# Nanobody design against a Sphingomonadaceae helix-turn-helix regulator

The target is a helix-turn-helix transcriptional regulator from Sphingomonadaceae.

Target sequence: MNKVADFDKNAIFAEEALVVDVQIFLNTLMHEKGVSRSDLAKAMGVSRARISQLFSDECTNLTVRLFARAAYALGEKVELDCDHFRLVRERSLSKAMGKAENVWPLWKHVEEEGDKELDVYHDKLLVFLGCEEMEVAA

Starting nanobody, numbered sequentially rather than by an antibody scheme: QVQLVESGGGLVRTGGSLRLSCAASGSNFLLAIFKWYRQAPGLQREWIATINVGGKTDYASSVEGRFTGSRENEETVYLYLNNLEPEDTAVYYCEVTILYLHETYWGQGTQVTVSS

Here is the predicted structure of the unmutated complex.
Amino acid sequence: MNKVADFDKNAIFAEEALVVDVQIFLNTLMHEKGVSRSDLAKAMGVSRARISQLFSDECTNLTVRLFARAAYALGEKVELDCDHFRLVRERSLSKAMGKAENVWPLWKHVEEEGDKELDVYHDKLLVFLGCEEMEVAA
Amino acid sequence: QVQLVESGGGLVRTGGSLRLSCAASGSNFLLAIFKWYRQAPGLQREWIATINVGGKTDYASSVEGRFTGSRENEETVYLYLNNLEPEDTAVYYCEVTILYLHETYWGQGTQVTVSS
Repeated sequence: MNKVADFDKNAIFAEEALVVDVQIFLNTLMHEKGVSRSDLAKAMGVSRARISQLFSDECTNLTVRLFARAAYALGEKVELDCDHFRLVRERSLSKAMGKAENVWPLWKHVEEEGDKELDVYHDKLLVFLGCEEMEVAA
Repeated sequence: QVQLVESGGGLVRTGGSLRLSCAASGSNFLLAIFKWYRQAPGLQREWIATINVGGKTDYASSVEGRFTGSRENEETVYLYLNNLEPEDTAVYYCEVTILYLHETYWGQGTQVTVSS
């Protein structure tokens, strides 16, 4: 009983935190690129009011599709990240540093039949994660 | 067809000034970011300035304080080159990125030559 209520409360906090993070993400992009809300609305083919609602404290209709469309209009293709994927990247970098002359893809030792689809996903993941060789080398 | 035409290059003496222009046409440049690059013979192309959609500018340290970018309108930007030195001799390129189309275009470049 109370475990279910605690999950729901914590999940709601995570939901609200992500909505705020998306709003900050888009606002930061717009600020750095010099894009007004009016300009963004024009590029997306929506009203200025629709854009204002996106950034309101009462935004209840933020969808993944709307977020992706707004970021795309700002010249960005957003990618997902989380703690699990950061850990995978850290393990790949540790293995590569142990063999400084060779940077091997993680799945060279994972060549099973189902792994072909995983390999495609992992390639995209490594591109997403893939700036960290230089950080260690510096 | 998107076209970028740089102009304003030429031969100038050390300490001189030039104004480069970049005129874009053939699309809607509402959400367009312009950048200036240069390339000296035998060297890699070097980013030197960015002019964002709102006209805010950012510069490479090698030219900051001497070069000034500006945006006249959605389709036209300038690069003011001041206190030129022989090391500034290069072909200067304009780049435009149209954000909502995810498209980047380059001009043909304009030669700047700085003589002693």

All structures and binding outcomes here are computed predictions, not measurements.

## CDR1, CDR2 and the target's H31–A43 stretch

Assessed as a single substitution in CDR1, L31M is predicted to perform like the parent sequence. Methionine touches the same target residues as leucine, V35, D39 and A43, so this hydrophobic exchange adds nothing evident and is not kept.

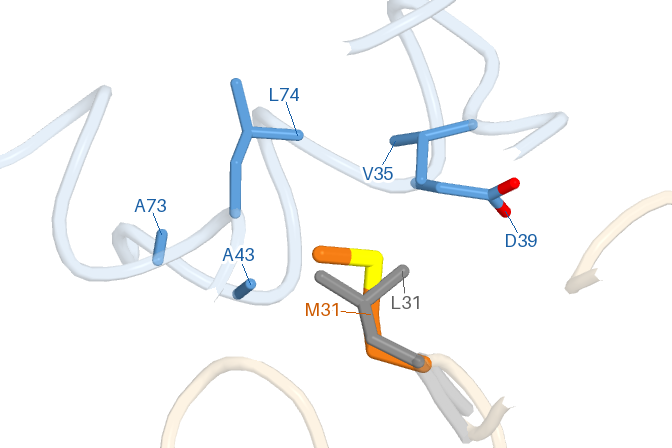
L31M beside target V35, D39 and A43, with the old side chain gray, the new one orange and target residues blue. Only one of the repeated predictions is pictured each time, with dashes for its possible hydrogen bonds; only those that persist from model to model count as bonds in the text.

Should K56R/D58T be made in CDR2, predicted recognition of the target improves. Lysine has no stable contact, whereas arginine hydrogen-bonds to the backbone of target H31. Position 58 stays off the target with either residue. The new bond may help, but the two effects are not separated. This candidate becomes the parent sequence.

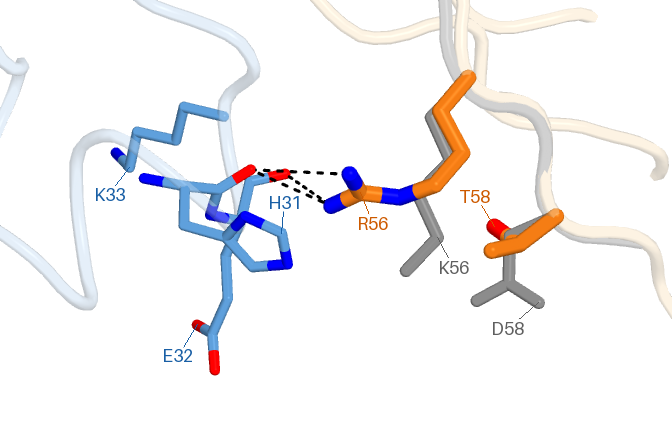
K56R/D58T near target H31, E32 and K33, with the old binder laid onto the new pose.

Against the target, the V53W/L99V form is predicted to perform far worse than the parent sequence. No reliable pose emerges. In the parent, V53 lies against target K33, G34 and V35, while L99 in CDR3 meets K33, L74 and G75. Tryptophan may crowd the first site, and valine may fall short of the second.

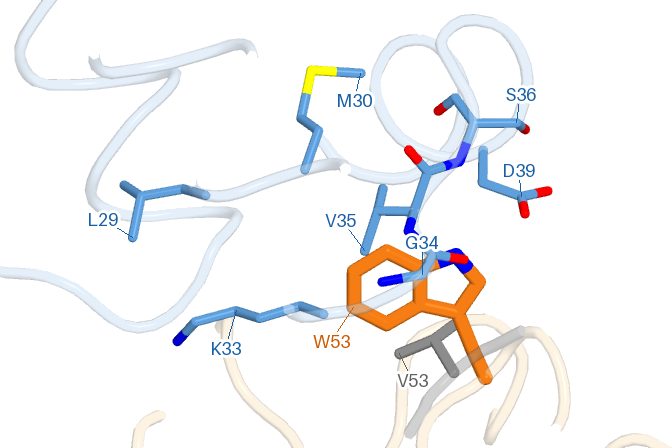
V53W laid onto the parent's pose, near target K33, G34 and V35.

Assessed on the current parent sequence, L31M leaves predicted binding about the same. Methionine keeps target V35, D39 and A43 and adds L74, but binder L30 loses D39. The changes may offset each other, and the substitution is not kept.

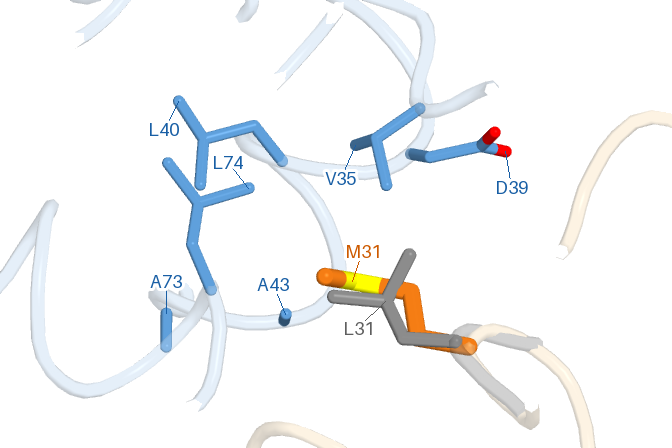
L31M among target V35, D39, A43 and L74.

With V53T/R56N, recognition is expected to deteriorate. Threonine keeps the backbone bond to target K33 and adds hydrogen bonds to the K33 and G34 backbone, but gives up valine's nonpolar contacts. The shorter asparagine loses the bond to target H31. Either loss could outweigh the new bonds, and the parent stands.

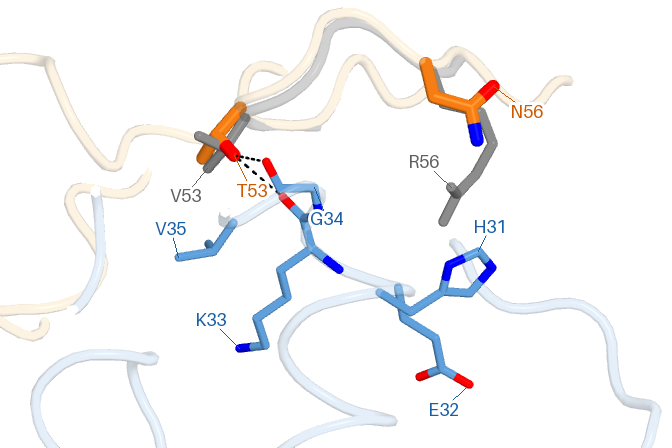
V53T/R56N along target H31 to V35.

## The A43 and A73 patch and its flanks

The L30F/Y100D form is predicted to perform better than the parent sequence. In CDR1, phenylalanine lies against target K42 and A43, where leucine met D39 and K42. In CDR3, aspartate still touches target A73 but loses tyrosine's A43 contact and backbone bond to A73. Binder L31 also loses A43. The broader phenylalanine may cover this helix better, but the contacts do not clearly explain the gain. Both substitutions are carried forward.

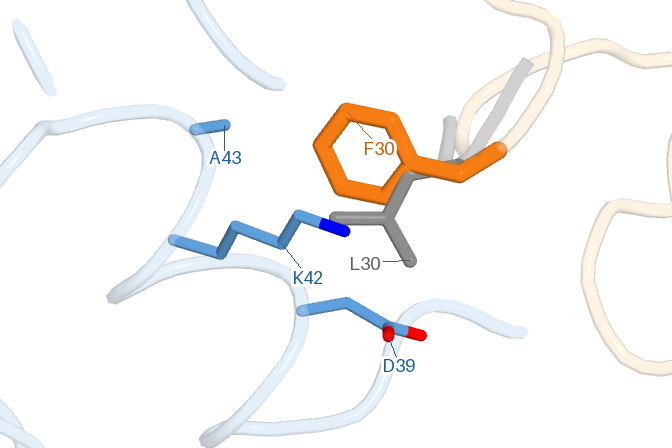
L30F beside target D39, K42 and A43.

Assessed together, L31V/I33P fall far below the parent sequence in predicted binding. The model cannot place the binder with confidence. In the parent, L31 touches target V35 and I33 touches target K33. Valine has less reach, and proline removes a backbone NH and may distort the strand leaving CDR1.

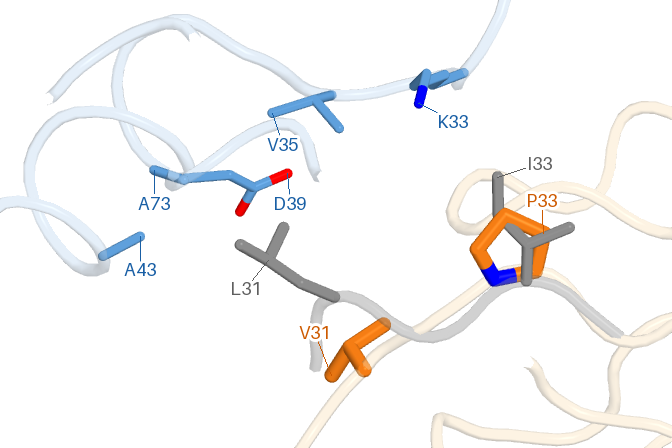
L31V/I33P laid onto the parent's pose, near target K33 and V35.

Should R56K be made, predicted recognition continues essentially unaltered. Arginine, which in this parent bonds to the backbone of target E32, gives way to a lysine that only grazes H31. The bond therefore seems dispensable here, which cautions against crediting it for the K56R/D58T gain. The parent keeps R56.

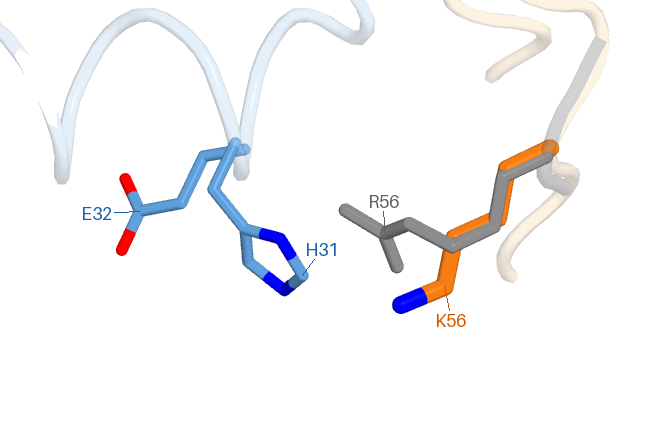
R56K near target H31 and E32.

Against the target, the V53Y form is predicted to perform far worse than the parent sequence. It has no dependable pose. Valine sits against target G34 and V35 while its backbone bonds to K33. This single substitution suggests that so close an approach leaves no room for an aromatic ring, consistent with the tryptophan candidate.

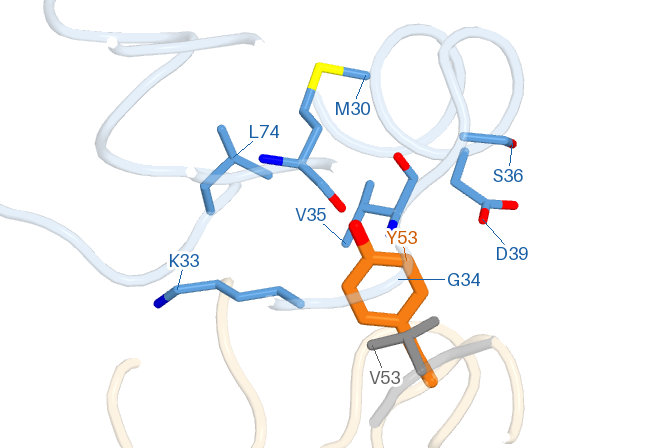
V53Y laid onto the parent's pose, near target K33, G34 and V35.

Assessed as a pair in CDR3, D100Y/H102Y greatly underperform the parent sequence in the prediction. Position 100 still touches target A73, and binder L31 gains D39. Y102 keeps histidine's contacts with target Y72, G75, E76 and K77, but its hydrogen bonding moves from the Y72 backbone to that of E76 and K77. The Y72 bond or the aspartate may matter, though the contacts hardly explain so large a drop.

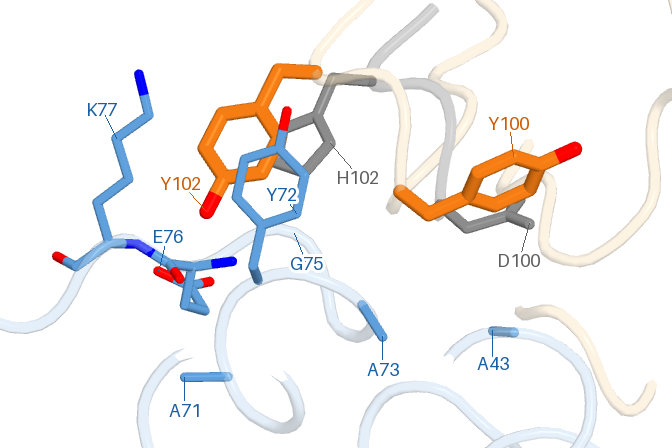
D100Y/H102Y beside target Y72, A73, G75, E76 and K77.

With L31E/N52A, predicted recognition deteriorates sharply. No credible complex is found. Glutamate would put a negative charge where leucine touches target V35, close to the acidic D39. In CDR2, alanine cannot make asparagine's side-chain bond to the target E32 backbone and has less reach toward K33. Either could be responsible.

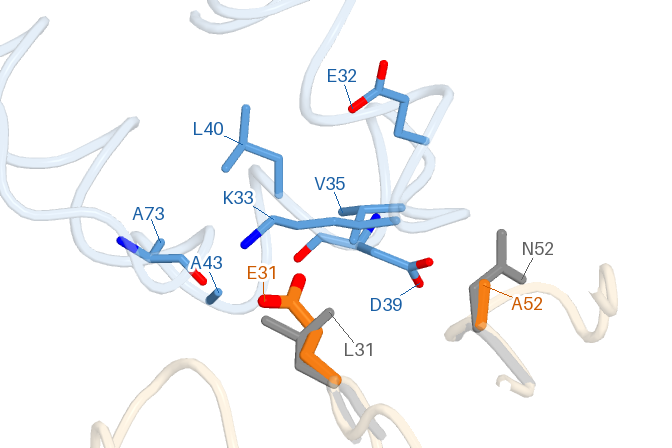
L31E/N52A laid onto the parent's pose, near target E32, K33, V35 and D39.

On the present background, the L31M form is predicted to perform better than the parent sequence. Leucine here touches only target V35, whereas methionine also reaches D39 and A43, and binder D100 gains A43 too. The longer, flexible side chain plausibly recovers contacts that leucine still had before L30F/Y100D, which would explain why it was neutral then. This candidate becomes the parent sequence.

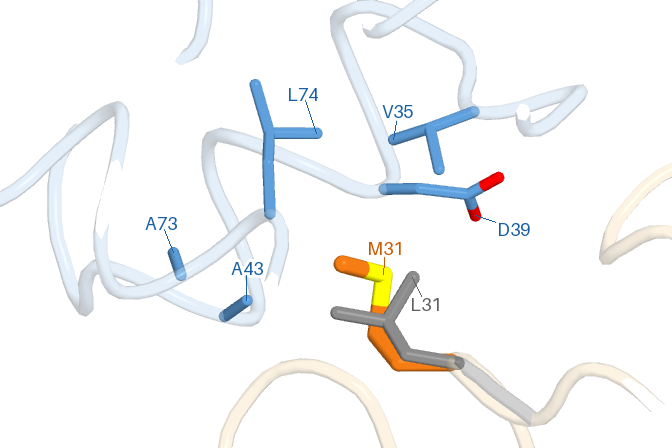
L31M among target V35, D39, A43 and A73.

## CDR3 and the target's Y72–K77 stretch

Assessed together, R56K/H102G greatly underperform the parent sequence in predicted binding. The pose becomes uncertain. The parent's R56 bonds to the target E32 backbone, while H102 bonds to the Y72 backbone and lies along Y72, G75, E76 and K77. Since R56K alone was tolerated earlier, losing the histidine side chain is the likelier cause.

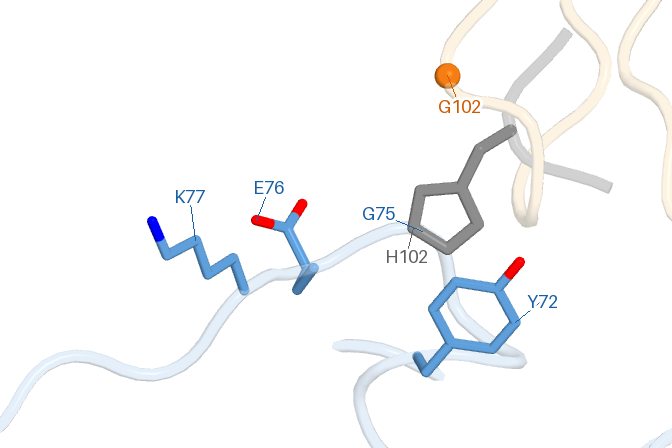
H102G beside target Y72, G75, E76 and K77.

Should D100F/H102G be made, predicted recognition deteriorates greatly. Glycine makes none of histidine's contacts. Phenylalanine keeps target A73 but loses the A43 contact and the backbone bond to A73 that D100 has in this parent. Both ends of the CDR3 turn seem to loosen, so neither substitution takes sole blame.

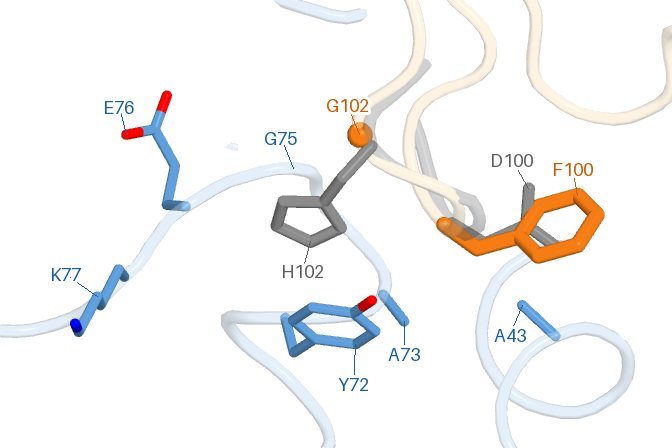
D100F/H102G near target A43, Y72, A73 and K77.

The N52Y/L99F form is predicted to perform far worse than the parent sequence. It yields no trustworthy pose. N52 bonds to the target E32 backbone, L99 touches L74 and G75, and both lie against target K33. Larger rings may crowd these sites, and tyrosine is unlikely to reproduce asparagine's bond.

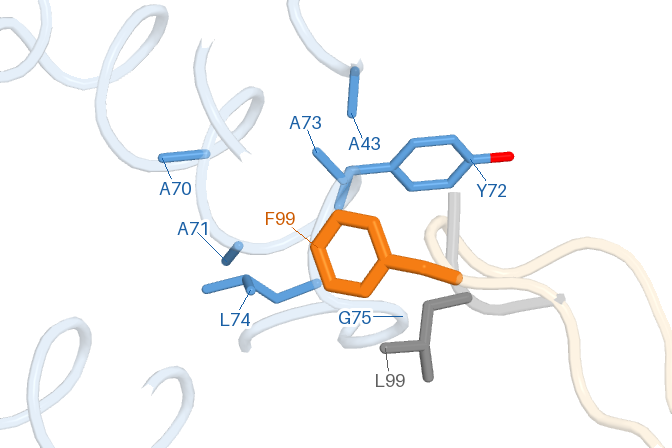
L99F laid onto the parent's pose, near target A73, L74 and G75.

Assessed together, F30I/D100F fall far short of the parent sequence in predicted binding. F30 covers target D39, K42 and A43, whereas isoleucine only brushes D39. F100 retains aspartate's contacts with target A43 and A73, including the backbone bond, and binder M31 gains L74. The lost ring at 30 is the visible deficit, though removing the charge at 100 may also contribute.

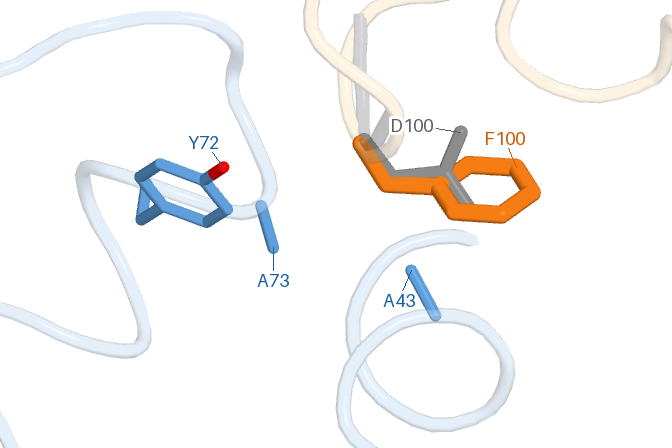
D100F beside target A43, Y72 and A73.

## The resulting complex

The best design carries L30F/L31M/K56R/D58T/Y100D. It is predicted to bind far better than the starting nanobody, with moderate confidence in the modelled interface.

Final sequence: QVQLVESGGGLVRTGGSLRLSCAASGSNFFMAIFKWYRQAPGLQREWIATINVGGRTTYASSVEGRFTGSRENEETVYLYLNNLEPEDTAVYYCEVTILDLHETYWGQGTQVTVSS

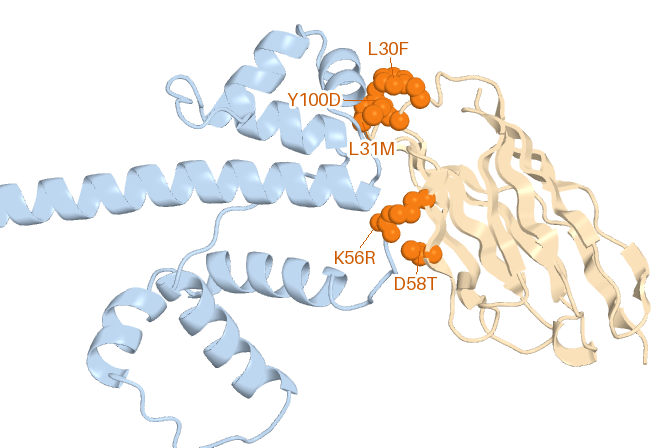
The whole final complex, with the target pale blue, the binder pale orange and side chains that differ from the start as orange spheres.

## What the target wants

In CDR1, the predictions favor an aromatic ring at 30 against the target's D39–A43 helix, and a long hydrophobic side chain at 31 reaching V35, D39 and A43. Methionine's advantage over leucine appears only alongside F30 and D100. I33 rests against target K33.

In CDR2, they favor a compact, nonpolar V53, which together with G54 pairs backbone to backbone with target K33 and G34. N52 supplies a short polar side chain for the E32 backbone. With T58 present, arginine and lysine perform about equally at 56.

In CDR3, they favor L99 against target K33, L74 and G75, aspartate at 100 beside A43 and A73, and H102 along the stretch from Y72 to K77.

The clearest thing to avoid is an aromatic ring at 53. Evidence from paired substitutions also argues against isoleucine at 30, valine or glutamate at 31, proline at 33, replacing N52, L99 or H102, and putting a ring back at 100, although these penalties cannot be assigned to single residues.